Researcher: The target is a GAF domain-containing protein from Archangium gephyra.

Target sequence: MAHLRQAAQQAQLRRYGVLASLGQLALRGLSFSCFAREALAQLLEALELSQGTLVELLEEGHLRCAASFGVPLAPGQLVQPAAEGEWPAILATHSPLAQVFGEAAPVPLTPLVPGAQGLLVRLPGPSGEAVAVLALGVPLGRRCDADALSFLQAVALLLGSALLRERQLRTHRTGGTGSKPSSRTRPCSSA

Starting minibinder: MSEETRKRLEELEKEVGIKDLEKFYEENEDIAWIIDALAYGVAKDPKLAPYVKVILEEAIKQQ

Modelled complex:
Amino acid sequence: MAHLRQAAQQAQLRRYGVLASLGQLALRGLSFSCFAREALAQLLEALELSQGTLVELLEEGHLRCAASFGVPLAPGQLVQPAAEGEWPAILATHSPLAQVFGEAAPVPLTPLVPGAQGLLVRLPGPSGEAVAVLALGVPLGRRCDADALSFLQAVALLLGSALLRERQLRTHRTGGTGSKPSSRTRPCSSA
Amino acid sequence: MSEETRKRLEELEKEVGIKDLEKFYEENEDIAWIIDALAYGVAKDPKLAPYVKVILEEAIKQQ
Repeated sequence: MAHLRQAAQQAQLRRYGVLASLGQLALRGLSFSCFAREALAQLLEALELSQGTLVELLEEGHLRCAASFGVPLAPGQLVQPAAEGEWPAILATHSPLAQVFGEAAPVPLTPLVPGAQGLLVRLPGPSGEAVAVLALGVPLGRRCDADALSFLQAVALLLGSALLRERQLRTHRTGGTGSKPSSRTRPCSSA
Repeated sequence: MSEETRKRLEELEKEVGIKDLEKFYEENEDIAWIIDALAYGVAKDPKLAPYVKVILEEAIKQQ
């Protein structure tokens, strides 16, 4: 059907537009919190999804929310990984790739998107360890095709890279009271 | 720039057909980490190349 092919083309054009936009934002030196919020919003919109959470993995095994949409978890909030499901594999695996779980069959997203199923994406650090996890709620009966998954992995790489930059800047910071890094990182314009 | 990073940039240039990526990397220290991460990703998963190409081409145009 011609309109189905047109809809598929429009979806892919939107994804390329998102990648172009996020590339520009990454170059403008936004803080990680600003970049993560914008990247997650555009990712959800492009995939026509409404629920998502990005958490970073802390040294003690806690998860800290970096950005969220459509869920009760707020930026800065701490949660624990689940003891079951995909979480043991996410935490134990060393891989340089942004691994996606739930592509064949949606996986539980607790605690990141409570009560939902969908996709979990493991973001790797420099040694291949997990440094962050992205959760996307996928409604029952909906699927992400191979192009959508590759798009997701590219966005995940940008997010992981922005997080690592933020961590490097934090270790560079001197004894001030919670100041953001200097002029190379723009504050968010929105409240 | 490390020898590892230089090799990855050369491979990325070939894979996505972008010229002068090493120069772009050197001229843009504040985003070098993104460029390195994208090059690393494509080296490990070539299916990412079309998407990384879009990101890098837009970044170079905004230079």

Modeller: All structures and binding effects here are computational predictions, with no experimental measurements behind them.

Researcher: The first variant puts phenylalanine in place of the binder's Val54 and valine in place of Glu58, both in helix 4. Val54 packs against target Tyr16, Leu19 and Ala20, while Glu58 touches target Ala20 and hydrogen-bonds to Gln24. How would this change the interaction?

Modeller: It is predicted to weaken it, and no reliable bound arrangement emerges. The ring may crowd the target helix, and valine's side chain cannot hydrogen-bond, but either substitution could be responsible.

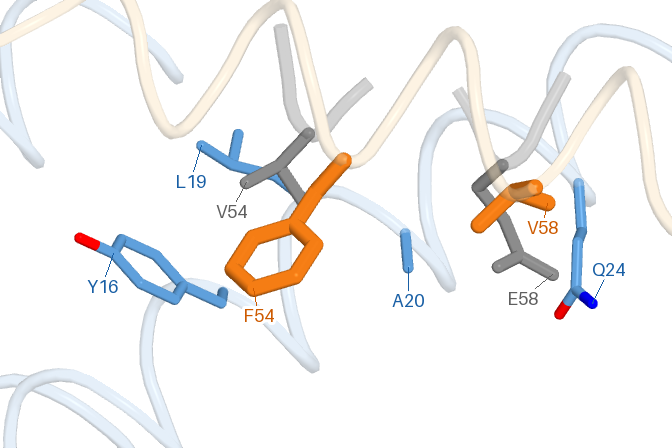
Phenylalanine at 54 and valine at 58 near target Tyr16, Leu19, Ala20 and Gln24, with old side chains gray, new ones orange and target residues blue. In every panel, a dashed line is a polar contact in that particular model; only those that persist from model to model count as bonds in the text.

Researcher: Next come valine in place of binder Tyr51 and methionine in place of Ile55. Tyr51 contacts target Tyr16, Leu19, Ser150, Phe151 and Ala154, and hydrogen-bonds to Gln12 and the Asp147 backbone. Ile55 touches target Leu19 and Leu158. What happens to affinity?

Modeller: Predicted affinity falls sharply, and the binder's placement becomes uncertain. Valine has neither tyrosine's reach nor its hydroxyl, so I suspect a lost anchor, though methionine may contribute.

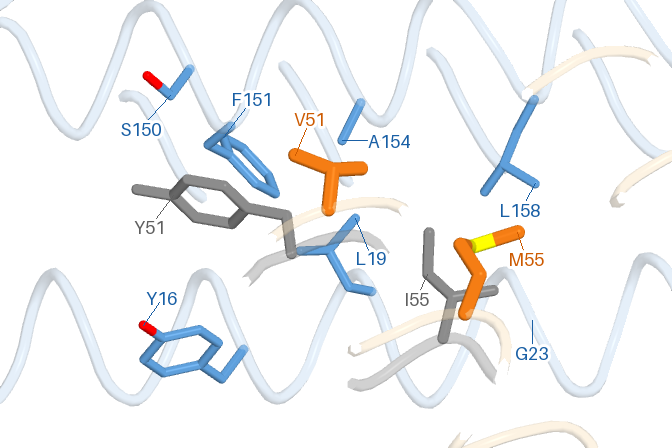
Valine at 51 and methionine at 55, overlaid on the earlier pose near target Tyr16, Leu19, Phe151 and Leu158.

Researcher: Take asparagine in place of binder Asp30, a loop residue grazing target Leu27 and Arg165, with aspartate in place of Val54. Is that an improvement or a liability?

Modeller: A large predicted liability, with no dependable docking. Burying a charge against target Tyr16, Leu19 and Ala20 is probably costly, but position 30 also loses its charge.

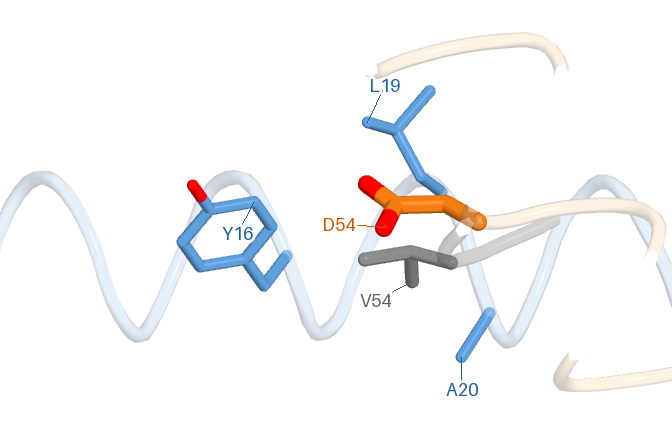
Aspartate at 54, overlaid on the earlier pose beside target Tyr16, Leu19 and Ala20.

Researcher: True or false: glutamate in place of binder Asp30, with leucine in place of Ile55 beside target Leu19 and Leu158, would favor binding.

Modeller: False; predicted binding is about the same. Glu30 forms a salt bridge with target Arg184, while Leu55 keeps Leu19 but loses Leu158. Both substitutions preserve the original chemistry, and gains and losses elsewhere may cancel. The starting design remains the current lead.

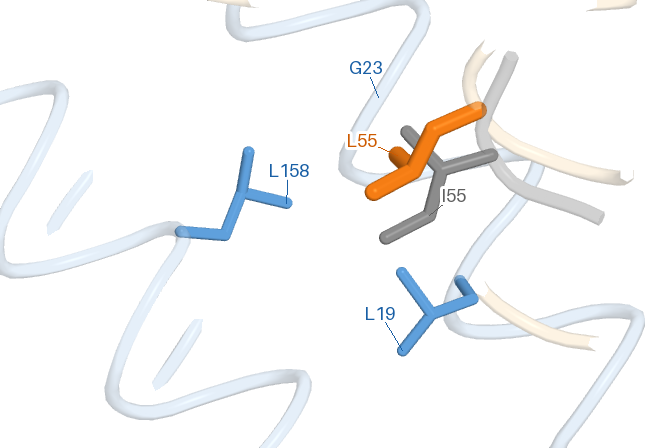
Leucine at 55 with target Leu19, Gly23 and Leu158.

Researcher: Binder Lys44, in helix 3, rests on the target's loop residue Pro96. With glutamate in place of Lys44, does binding go up, go down or stay flat?

Modeller: Down, in the prediction. Glu44 shifts to target Leu97. Binder Pro50 gains target Tyr16, and binder Leu48 loses target Gln153. These exchanges offer no clear explanation.

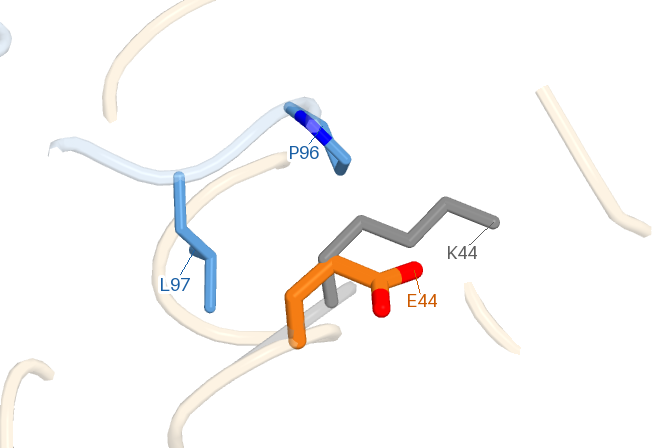
Glutamate at 44 with target Pro96 and Leu97.

Researcher: Now asparagine in place of binder Asp30 comes with phenylalanine in place of Glu58, the hydrogen-bond partner of target Gln24. Does it bind more or less avidly?

Modeller: Much less avidly, the modelling suggests, with no trustworthy complex. Phenylalanine cannot keep that bond, and asparagine removes a negative charge near target Arg165. Either could matter.

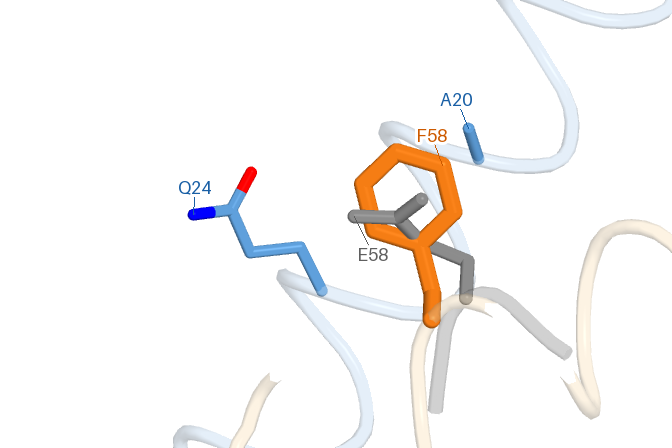
Phenylalanine at 58 near target Ala20 and Gln24.

Researcher: How would glutamate in place of binder Val54, alone against target Tyr16, Leu19 and Ala20, change the interaction?

Modeller: It is expected to weaken it, again leaving the placement unresolved. Together with the phenylalanine and aspartate variants, this suggests the patch suits a small, nonpolar side chain.

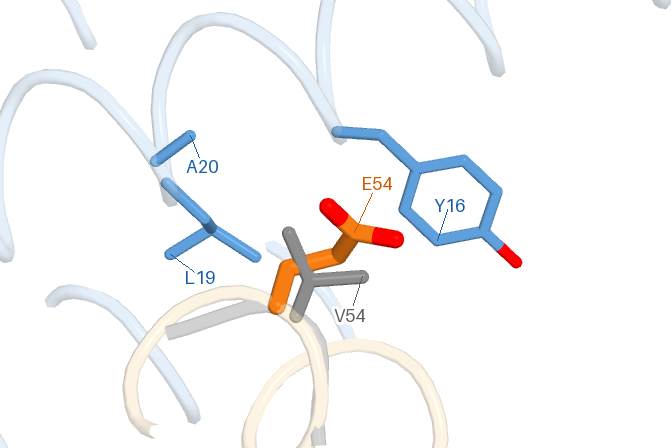
Glutamate at 54 near target Tyr16, Leu19 and Ala20.

Researcher: Binder Glu29 lies in a loop and makes no lasting target contact. What does proline in place of Glu29 do to affinity?

Modeller: It raises predicted affinity, and this variant becomes the current lead. Pro29 makes no lasting contact either, so the effect looks indirect. Proline restricts the backbone and may steady the loop leading into helix 3.

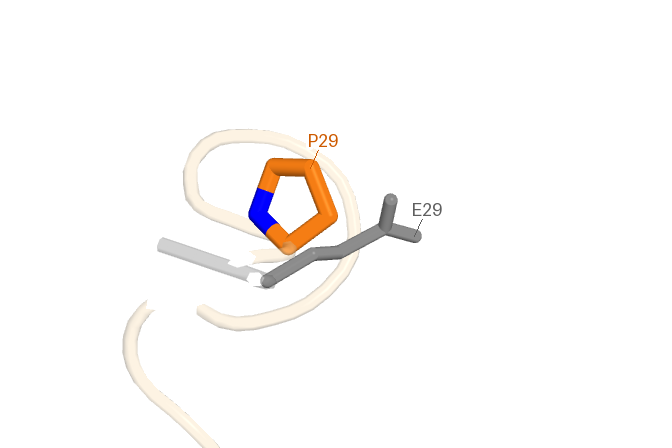
Proline at 29, with no target residue close enough to be drawn.

Researcher: In the current lead, binder Asp30 forms a salt bridge with target Arg165. Is tyrosine in place of Asp30 an improvement or a liability?

Modeller: A severe liability, as computed, and no convincing pose emerges. Tyrosine removes the charge and adds bulk. Since the glutamate variant held level, this arginine-rich area probably prefers an acid.

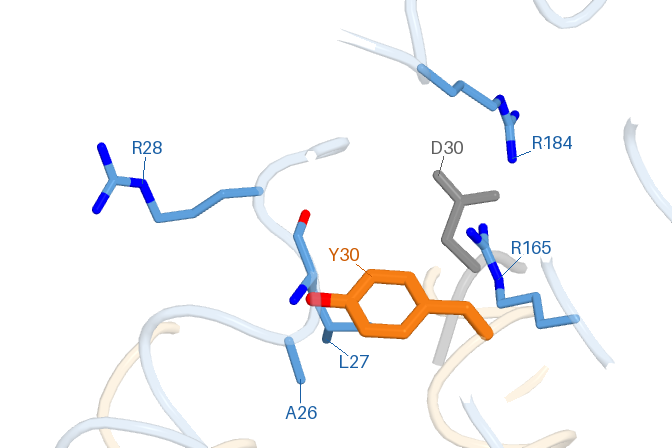
Tyrosine at 30, overlaid on the earlier pose near target Leu27, Arg28, Arg165 and Arg184.

Researcher: Consider alanine in place of binder Glu22, in helix 2 with no steady target contact, and asparagine in place of Asp45, a loop residue brushing target Leu97 and Gln153. True or false: this would favor binding.

Modeller: False; it is predicted to disfavor binding. Ala22 stays clear of the target, and Asn45 hydrogen-bonds to target Gln153. However, binder Tyr51 loses packing against target Gln12, and binder Glu58 and Ala59 lose target Gly23. A slight shift of helix 4 may outweigh the new bond.

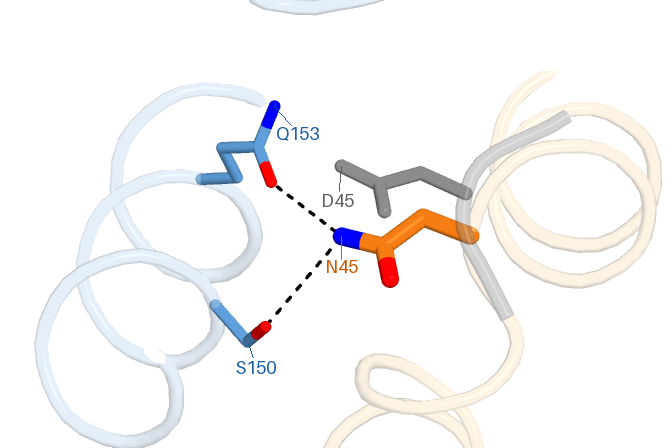
Asparagine at 45 near target Ser150 and Gln153, with the old binder overlaid on the new pose.

Researcher: Alanine in place of binder Glu22 returns, with phenylalanine in place of Tyr40, which lies against target Pro96 from helix 3. Up, down or flat?

Modeller: Up, by prediction, and both substitutions enter the current lead. Phe40 keeps Pro96, while binder Lys44 trades it for target Leu97. Aromatic rings pack well on proline, and the hydroxyl seems dispensable. Alanine may also stabilize its helix, so neither gets sole credit.

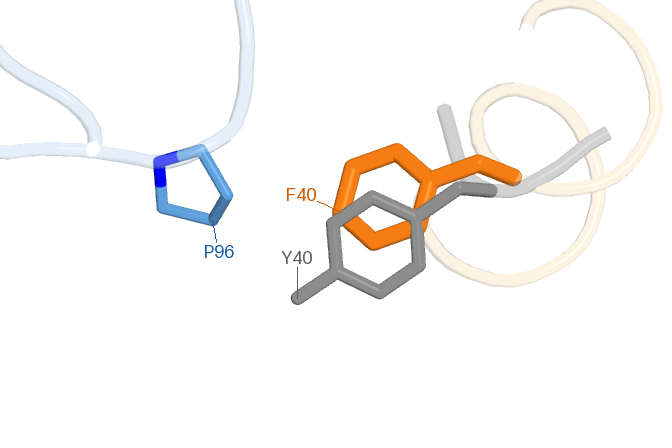
Phenylalanine at 40 with target Pro96.

Researcher: Binder Ala37, in helix 3, only skims target Leu157 and Ser161. After serine in place of Ala37 and phenylalanine in place of Asp45, near target Leu97 and Gln153, is binding more or less avid?

Modeller: Far less avid, it seems from the predictions. Ser37 hydrogen-bonds to target Ser161, and Phe45 packs against Leu97 and Gln153, although binder Ile34 loses target Leu27. The contacts don't account for so large a drop.

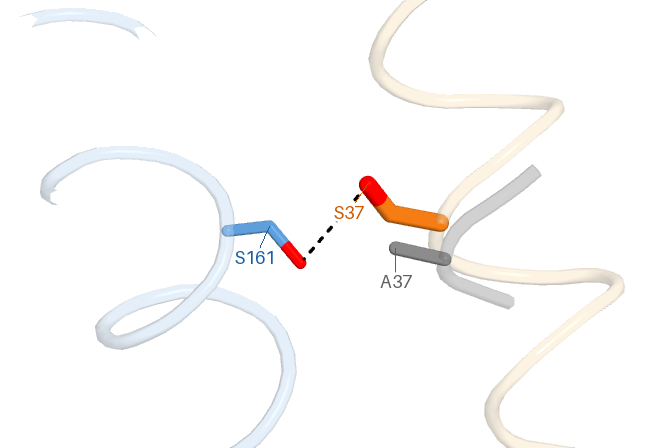
Serine at 37 with target Ser161.

Researcher: How would glutamate in place of binder Lys44, now touching target Leu97, and valine in place of Ile55, touching target Leu19 and Leu158, change the interaction?

Modeller: They are predicted to strengthen it, and both join the current lead. Glu44 spans Pro96 and Leu97, while Val55 keeps only Leu19. Binder Asp45 gains target Leu97, and binder Glu58 regains its hydrogen bond to target Gln24 while leaving Ala20. The smaller valine may let helix 4 settle differently. Glu44 alone fared worse on the starting design, but the background has changed, so valine's role isn't isolated.

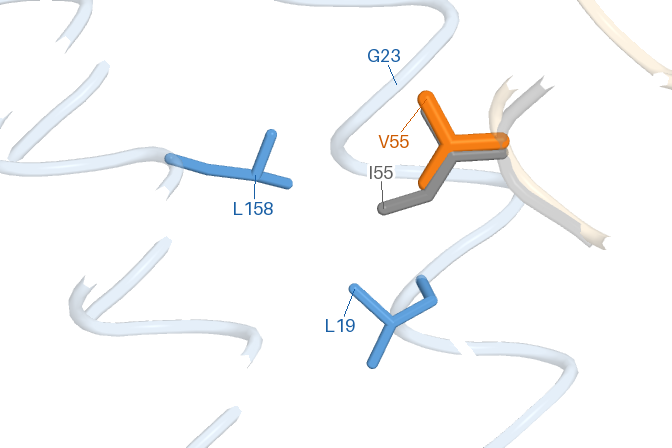
Valine at 55 with target Leu19, Gly23 and Leu158.

Researcher: Binder Glu58 both touches and hydrogen-bonds to target Gln24. What does methionine in place of Glu58 do to affinity?

Modeller: It lowers computed affinity greatly. Met58 still touches Gln24, but the hydrogen bond is gone, and binder Glu44 and Asp45 lose target Pro96 and Leu97, respectively. All three nonpolar replacements at 58 appear in poorer variants, so polar pairing probably matters here.

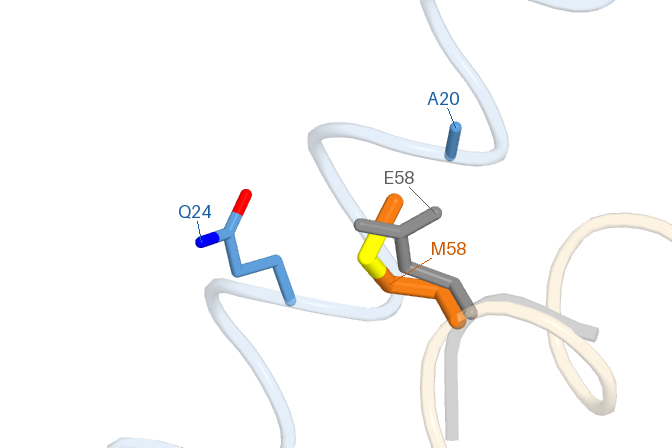
Methionine at 58 with target Ala20 and Gln24.

Researcher: Take leucine in place of binder Asp30, now only just reaching target Arg165, and glutamine in place of Phe40, which rests on target Pro96. Improvement or liability?

Modeller: A predicted liability. Neither new residue keeps a steady target contact, though binder Leu38 gains target Leu157. Losing the acid, the ring or both could explain it.

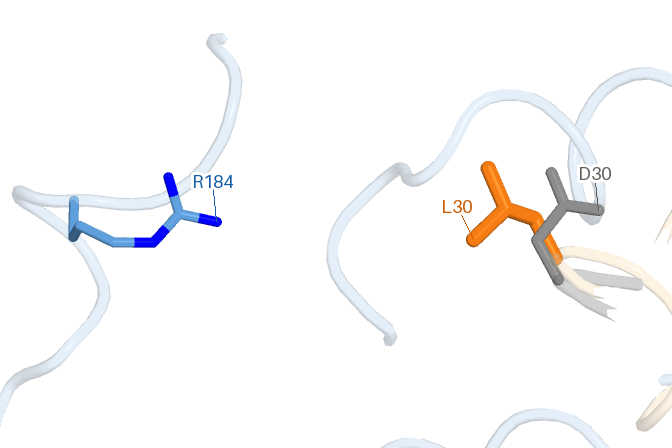
Leucine at 30 with target Arg184.

Researcher: Which design comes out best overall?

Modeller: The one carrying Ala22, Pro29, Phe40, Glu44 and Val55. Its predicted binding is far better than the starting design's, with a confidently modelled interface.

Final sequence: MSEETRKRLEELEKEVGIKDLAKFYEENPDIAWIIDALAFGVAEDPKLAPYVKVVLEEAIKQQ

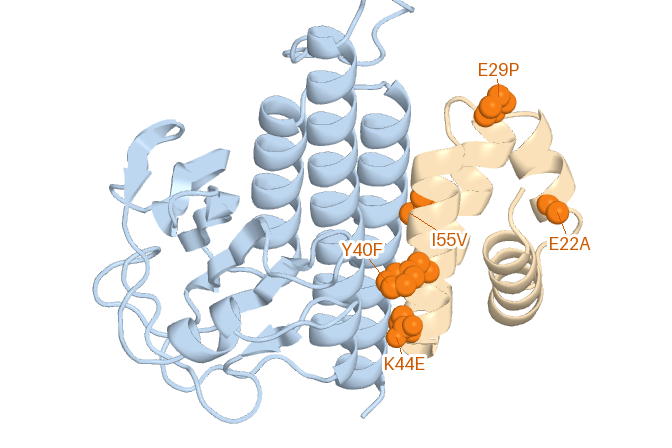
The whole final complex, with the target pale blue, the binder pale orange and side chains that differ from the start as orange spheres.

Researcher: What does this target want from a binder?

Modeller: The predictions favor a nonpolar center with specific polar partners around it. On binder helix 4, that means tyrosine at 51, packed between target helices and hydrogen-bonded to Gln12 and the Asp147 backbone. They favor valine at 54, a compact aliphatic residue at 55 against target Leu19, and glutamate at 58 for target Gln24.

Binder Ile31, Trp33 and Ile34 cover target Leu27, Ser161, Ala162, Arg165 and Leu158, though none was varied. The models also favor an aromatic ring at 40 on target Pro96, an acid at 30 near the target's arginines, and proline at 29. Glutamate at 44 appears to depend on context.

They disfavor charge or bulk at 54, nonpolar residues at 58 and uncharged ones at 30. Shrinking Tyr51 or replacing Asp45 also looks risky, although these changes, like several others, appear only in pairs.